The starting design is an antibody Fv modelled against a PadR family transcriptional regulator from an unclassified Phenylobacterium.

Target sequence: MPEAIEIQLKKGALELCVLALLSHQDSYAYEIASRLADAIGMGEGTIYPLMRRLQGDGLVETYLVESPSGPPRKYYRLSESGRKTFEGQKDAWTSFSGAVDQIVFGGAE

Starting Fv: VH: EVQLVESGGGLIQPGGSLRLSCVVSGFTISSYSVSWIRQAPGKGLEWVSVILDILGTFYADSVKGRFTISRDSSQNTLYLQMNSLRAEDTAVYYCARNNFGFDAWGQGTLVTVSS VL: DIQMTQSPSPLSASVGDRVTITCQASQDIDSVLNWYQQKPGKAPKLLIHDFDRLEAGVPSRFSGSGSGTDFTFTISSLQPEDIATYYCQQSYEYPLTFGGGTKVEIK

The two are predicted to dock like this:
């Protein structure tokens, strides 16, 4: 059951992590997937479908950027509603994770 | 070192069932997606199935409803349960780790479906 | 499902030739495309991921380019050890799919 618990925790944070990356800088799909694979072990097989879902939900937008090495590359950026969603999710995560940490690790007397 | 080792292949009659195993070492199976990929003799590569932590399972249309992928993370092992086998399922079955492309493959296990 | 169409198949060339293999996706795959080399009796070997990123240890004579639906794999100067079948593969959407393969032979 530890694996199932870890999956639930990752699932709850996955969208927040993608939105957070885009809140700092617009990026393309490979870069987002690469950074999340490095940071939290979330494979590209999950990130690519998530990017399509976030676009369909109106939380991210795309635009093309010319590349000196070839044809244009698709970049993602937060929409206005995506930024609002990110800020709300960030606040909720901060409150929830802080409370959980106090319960799990607090009171070691 | 990263290694994947398939087993469980063999000769089976049409309509039969077979279970393949893929034991991985050098990485934790839950840290990457590991797929089943097959190649019929003299033919090209066909992706078969994957199991993901969050999004669940996916299958090629040619095997959907007949094959079931599963894994046991405590054993670092991936499984493919193949039911209602057909002649066209005859192939070498590989398991392969996806790390921005299938960057590590097993040696393959041969499944032959023939009368 | 996304179909991947490779051409030419097969391909004959001389040592030293520039070899070009094309791969066309049936829809935009956001450049999430990989190239593999397979020699007889062996598992495939990943050469290029994300359309143009060369894997470590792969000789620089191999390269990839393209975008959207049209991708190209190039061997700048064919060597005898490059005789193999080459596959493209998209990782954009499940089911993942491979091209039909291009067998490269020395003439």
């Amino acid at each position: 059951m530890p694996e199932a618990i870890e999956i639930q925790l990752k699932k709850g944070a996955l969208e927040l992590c993608v939105l957070a990356l885009l809140s700092h800088q617009d990026s393309y799909a490979y870069e987002i997937a690469s950074r999340l694979a490095d940071a939290i072990g979330m494979g590209e097989g999950t990130i690519y479908p998530l990017m399509r879902r976030l676009q369909g939900d109106g939380l991210v937008e795309t635009y093309l950027v010319e590349s000196p090495s070839g044809p244009p590359r698709k970049y993602y950026r937060l929409s206005e509603s995506g930024r609002k969603t990110f800020e709300g999710q960030k606040d909720a995560w901060t409150s929830f994770s802080g409370a959980v940490d106090q319960i799990v690790f607090g009171g070691a007397e | 070192e990263v290694q994947l080792v398939e087993s469980g292949g063999g000769l089976i009659q049409p309509g039969g069932s077979l279970r393949l195993s893929c034991v991985v070492s050098g990485f934790t199976i839950s840290s990457y997606s590991v797929s089943w990929i097959r190649q019929a003799p003299g033919k090209g590569l066909e992706w078969v199935s994957v199991i993901l932590d969050i999004l669940g399972t996916f299958y090629a249309d040619s095997v959907k409803g007949r094959f079931t992928i599963s894994r046991d993370s405590s054993q670092n092992t991936l499984y493919l349960q193949m039911n209602s086998l057909r002649a066209e399922d005859t192939a070498v079955y590989y398991c392969a780790r996806n790390n921005f492309g299938f960057d590590a493959w097993g040696q393959g296990t041969l499944v032959t479906v023939s009368s | 499902d996304i179909q991947m169409t490779q051409s030419p198949s097969p391909l004959s060339a001389s040592v030293g030739d520039r070899v070009t293999i094309t791969c066309q996706a049936s829809q935009d795959i956001d450049s999430v495309l990989n190239w593999y080399q397979q020699k007889p009796g062996k598992a495939p070997k990943l050469l290029i991921h994300d359309f143009d990123r060369l894997e470590a240890g792969v000789p620089s004579r191999f390269s990839g380019s393209g975008s959207g639906t049209d991708f190209t794999f190039t061997i700048s100067s064919l060597q005898p050890e490059d005789i193999a079948t080459y596959y493209c593969q998209q990782s954009y959407e499940y089911p993942l799919t491979f091209g039909g393969g291009t067998k490269v032979e020395i003439k």

Numbering runs sequentially along each chain. Every structure and outcome here is a computer prediction, and none has been measured.

Heavy-chain I54, in CDR-H2, lies against target K10, K11, L14 and M42, while F100, in CDR-H3, nestles among target Y30, A33, S34, A37 and E44. Light-chain CDR-L1 reaches target Y48, K74 and Y76, CDR-L2 covers target Y28 and Y30, and CDR-L3 meets target G45 and R52.

## Variant 1: heavy-chain D53G, light-chain D50S and Y92G

After heavy-chain D53G with light-chain D50S and Y92G, the binder is predicted to hold the target far more loosely than the starting design does. The original residues rest on target I7, Y30 and R52, respectively, and without them the model finds no reliable pose. Shrinking side chains in three loops probably removes too much support, though no single mutation can be blamed.

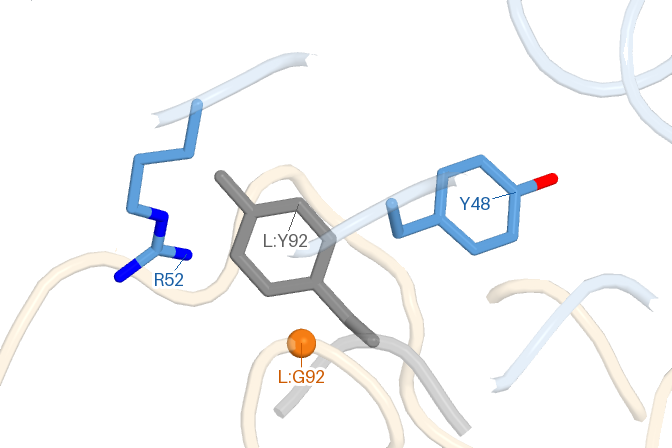
Light-chain Y92G near target Y48 and R52, with the old side chain in gray, the new in orange and target residues in blue. Only one of the repeated predictions is pictured each time, with dashes for its possible hydrogen bonds; the text goes by what most predictions agree on, which may be fewer bonds.

## Variant 2: heavy-chain I54A

The heavy-chain I54A variant is predicted to bind less tightly than the starting design, which remains the current lead. Isoleucine fills a patch formed by target L14, M42, K10 and K11, whose lysines offer greasy stems as well as charged tips. Alanine is probably too short to cover it, although the variant's pose is too uncertain to confirm that.

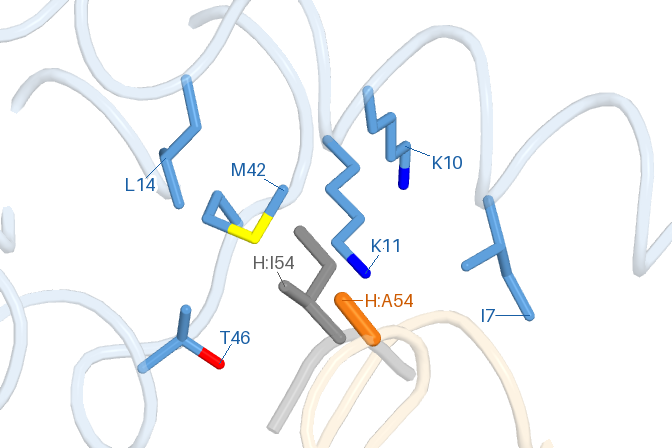
Heavy-chain I54A laid onto the earlier pose, with target I7, K10, K11, L14, M42 and T46.

## Variant 3: heavy-chain S30D

Heavy-chain S30D is binding-neutral in the model, so the lead is unchanged. This CDR-H1 serine only grazes target E3, and the aspartate settles against target I7 instead. A carboxylate has little to offer a hydrocarbon side chain, which may be why the new contact brings no benefit.

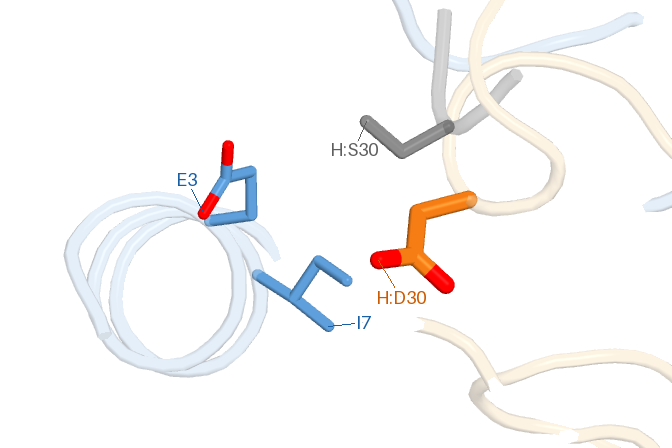
Heavy-chain S30D beside target E3 and I7.

## Variant 4: light-chain Y92W

After light-chain Y92W, the binder is expected to grip the target far more tightly, and this variant becomes the current lead. The CDR-L3 tyrosine leans on target R52. Tryptophan keeps that contact, extends to target A29 and Y48, and adds a backbone hydrogen bond with R52. Its broad indole ring seems well matched to a surface of methyl, aromatic and arginine groups.

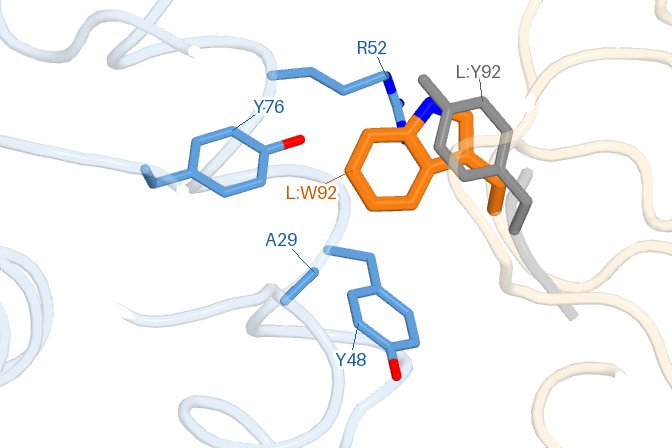
Light-chain Y92W among target A29, Y48, R52 and Y76.

## Variant 5: light-chain D28I

With light-chain D28I, the modelled complex is much weaker than the current lead, and the mutation is dropped. The CDR-L1 aspartate forms a salt bridge with K74 on a target strand. Isoleucine cannot pair with that charge, a likely reason for the loss, though no dependable pose emerges to show the details.

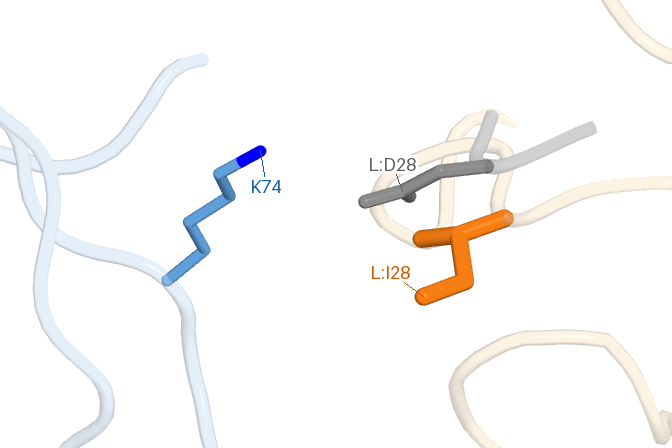
Light-chain D28I next to target K74.

## Variant 6: heavy-chain I54P

Heavy-chain I54P greatly hinders predicted binding, so isoleucine stays. In the current lead it sits against target K11, M42 and T46, whereas the proline variant cannot be placed with confidence. Proline has less reach and also restricts the backbone. Together with the alanine result, this suggests that the site needs a sizeable hydrophobic side chain.

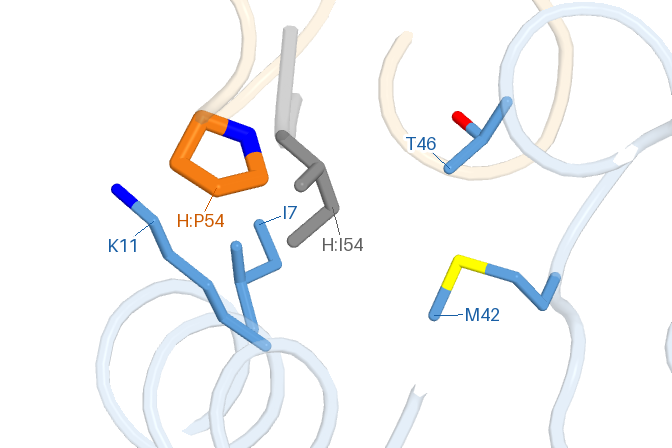
Heavy-chain I54P superimposed on the earlier pose, with target I7, K11, M42 and T46.

## Variant 7: light-chain D28E

After light-chain D28E, the binder is predicted to hold on more loosely than the current lead, which stands. Glutamate preserves the salt bridge to target K74, but across the interface heavy-chain I54 loses touch with target M42. Perhaps the longer side chain shifts how the Fv sits. Charge alone does not appear sufficient here, since aspartate outperforms both isoleucine and glutamate.

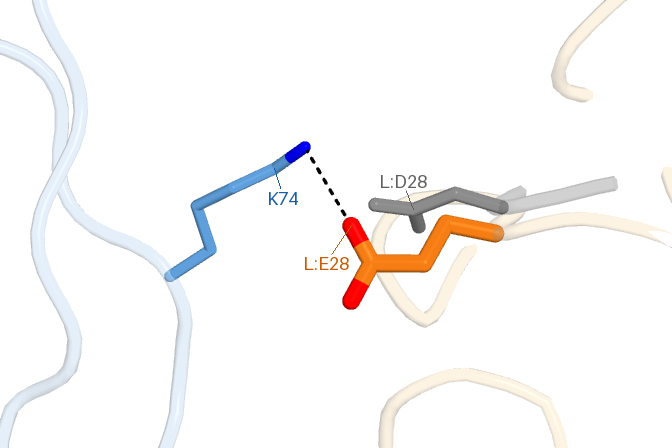
Light-chain D28E and target K74.

## Variant 8: heavy-chain S33D

The heavy-chain S33D variant binds more tightly in the prediction and takes over as the lead. The CDR-H1 serine has no consistent contact with the target, while aspartate hydrogen bonds to the backbone of target G45. Glycine leaves its backbone accessible, and a carboxylate is a good acceptor for an exposed amide, which plausibly explains the gain.

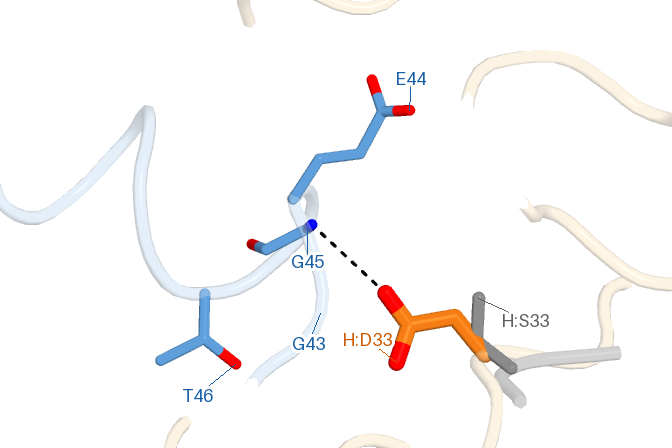
Heavy-chain S33D alongside target G43, E44, G45 and T46.

## Variant 9: light-chain I29V

Light-chain I29V leaves computed binding about where it is and is not carried forward. Neither side chain at this CDR-L1 position makes lasting contact with the target, so trimming a methyl group probably matters little. Heavy-chain I54 picks up target K10, without noticeable benefit.

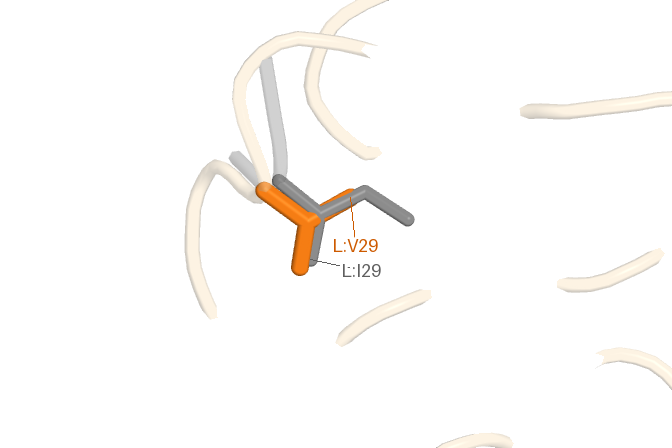
Light-chain I29V, with no target residue close enough to be drawn.

## Variant 10: light-chain E93P

After light-chain E93P, the predicted hold on the target is far looser, and the lead keeps its glutamate. That residue lies against target R52 and forms a salt bridge with it, and proline does neither. Neighbouring light-chain W92 also loses target A29 and its backbone hydrogen bond with R52. Proline likely both removes a charge pair and distorts CDR-L3, and a new hydrogen bond from heavy-chain S73 to target E3 does not compensate.

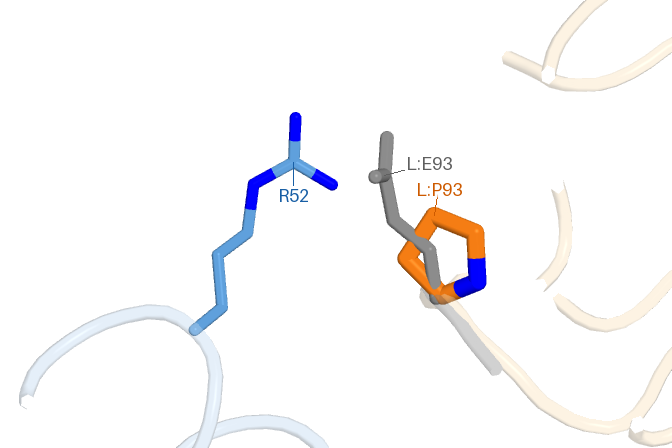
Light-chain E93P facing target R52.

## Variant 11: light-chain W92Y

The light-chain W92Y reversion is predicted to bind less tightly than the current lead, so tryptophan stays. Tyrosine retains both the packing and the backbone hydrogen bond with target R52, but gives up target A29 and Y48. New contacts from heavy-chain S30 to target E3 and light-chain D30 to target K74 do not make up for it. Tryptophan's advantage therefore seems to come from its larger ring more than from the hydrogen bond.

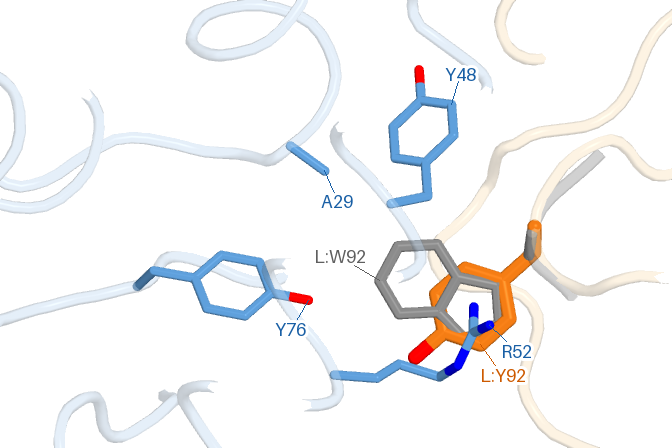
Light-chain W92Y with target A29, Y48, R52 and Y76.

## Variant 12: light-chain D30W

Light-chain D30W sharply hinders binding in the model and is discarded. The CDR-L1 aspartate rests on target Y76 and hydrogen bonds to it. Tryptophan leaves Y76 and lies against target K74 instead, while heavy-chain I54 gains target K10. A small acceptor apparently suits this polar spot better than a bulky ring.

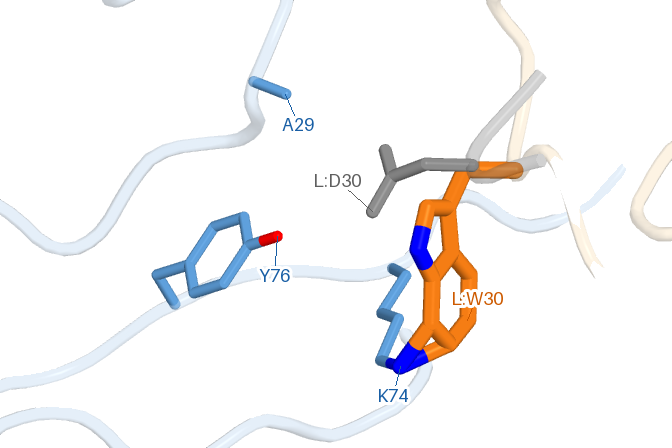
Light-chain D30W near target A29, K74 and Y76.

## Variant 13: heavy-chain D53N, light-chain D52S and L96Y

After heavy-chain D53N with light-chain D52S and L96Y, the binder is expected to hold on more tightly, and all three mutations enter the lead. Heavy-chain D53 sits against target I7, whereas asparagine, which can donate as well as accept, hydrogen bonds to the backbone of target G41. Light-chain position 52 has no persistent contact either way, and light-chain Y96 just brushes target G45, which the leucine does not steadily reach.

The heavy chain also resettles. Its L52 meets target G45, its L55 moves from target T46 and P49 to I7, and its G101 gains a backbone hydrogen bond with target E44, while its S30 loses a hydrogen bond to target E3. The improvement belongs to the set, since none of these mutations is tested alone.

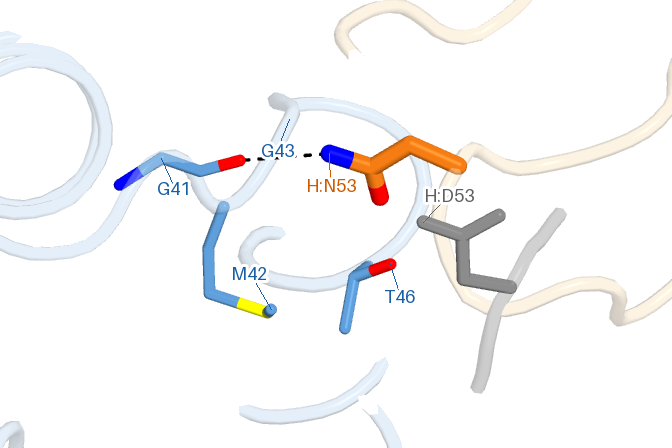
Heavy-chain D53N, with the old binder laid onto the new pose, near target G41, M42, G43 and T46.

## Variant 14: light-chain W92P

The light-chain W92P complex is computed to be weaker than the current lead, which is kept. Proline still touches target Y48 and R52 but loses the backbone hydrogen bond with R52, and light-chain E93 stops packing against that arginine. Light-chain D28 gains a backbone hydrogen bond with target R52, and light-chain D30 forms salt bridges with target R52 and K74. As with tyrosine, the smaller ring probably covers this surface less well, and the extra polar contacts do not offset that.

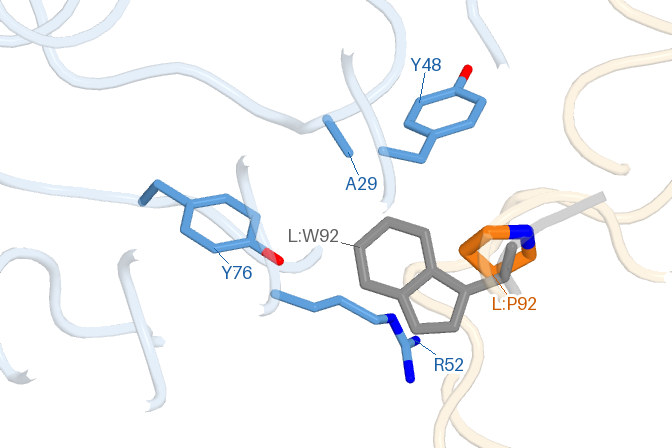
Light-chain W92P among target A29, Y48, R52 and Y76.

## Variant 15: heavy-chain S30H and G101V, light-chain D50E

Together, heavy-chain S30H and G101V and light-chain D50E strongly hinder predicted binding, and none is retained. The histidine rests on target E3, which serine only skims, and the glutamate keeps aspartate's packing on target Y30 and salt bridge to target R73. Valine loses glycine's backbone hydrogen bond with target E44.

Elsewhere, heavy-chain D33 ends up near the like charge of target E44, and light-chain Y94 lets go of target G45 and P49, although light-chain F51 gains target P71. Crowding by valine in CDR-H3 is a plausible cause, but this variant cannot isolate it.

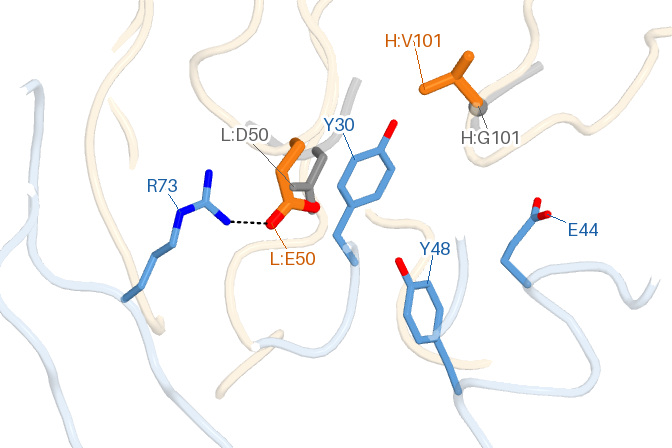
Light-chain D50E and heavy-chain G101V with target Y30, E44, Y48 and R73.

## Variant 16: heavy-chain S30K

After heavy-chain S30K, the binder is predicted to hold on about as tightly as the current lead, so serine stays. Lysine lies against target E3 more fully than serine does, but forms no salt bridge. With neither aspartate nor lysine making a difference, this position looks peripheral.

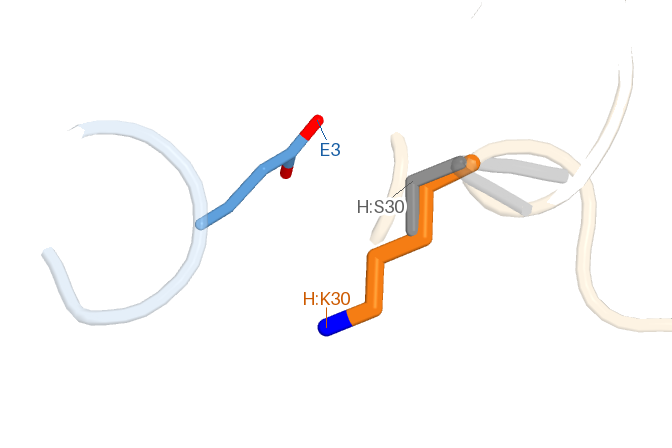
Heavy-chain S30K beside target E3.

## The resulting design

The best design is variant 13, which carries heavy-chain S33D and D53N and light-chain D52S, Y92W and L96Y. Its modelled interface is confident, and its predicted binding is far stronger than that of the starting design.

Final Fv: VH: EVQLVESGGGLIQPGGSLRLSCVVSGFTISSYDVSWIRQAPGKGLEWVSVILNILGTFYADSVKGRFTISRDSSQNTLYLQMNSLRAEDTAVYYCARNNFGFDAWGQGTLVTVSS VL: DIQMTQSPSPLSASVGDRVTITCQASQDIDSVLNWYQQKPGKAPKLLIHDFSRLEAGVPSRFSGSGSGTDFTFTISSLQPEDIATYYCQQSWEYPYTFGGGTKVEIK

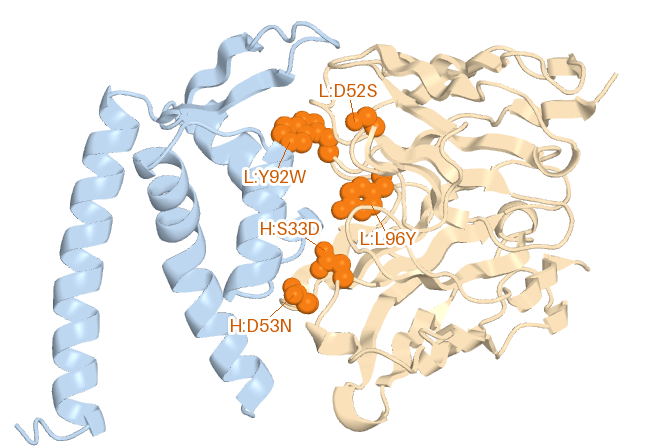
The whole final complex, with the target in pale blue, the binder in pale orange and side chains that differ from the start as orange spheres.

## What this target wants

The predictions favor substantial nonpolar side chains at light-chain 92, where tryptophan covers target Y48 and R52, and heavy-chain 54, where isoleucine meets target I7, K11, M42 and T46. Heavy-chain F100 also sits against the target helix bearing Y30, though it is never varied.

Around these, they favor well-placed acids: light-chain D28 for target K74, light-chain D30 for target Y76, light-chain E93 for target R52, and heavy-chain D33 for the backbone of target G45. Heavy-chain N53 and G101 form hydrogen bonds with target G41 and E44, but their support comes only from combined mutations. Heavy-chain 30 and light-chain 29 tolerate the single mutations tried.

The changes to avoid, on these predictions, are shrinking heavy-chain I54 or light-chain W92, lengthening or neutralizing light-chain D28, putting a bulky ring at light-chain 30, and introducing proline at heavy-chain 54 or light-chain 92 or 93.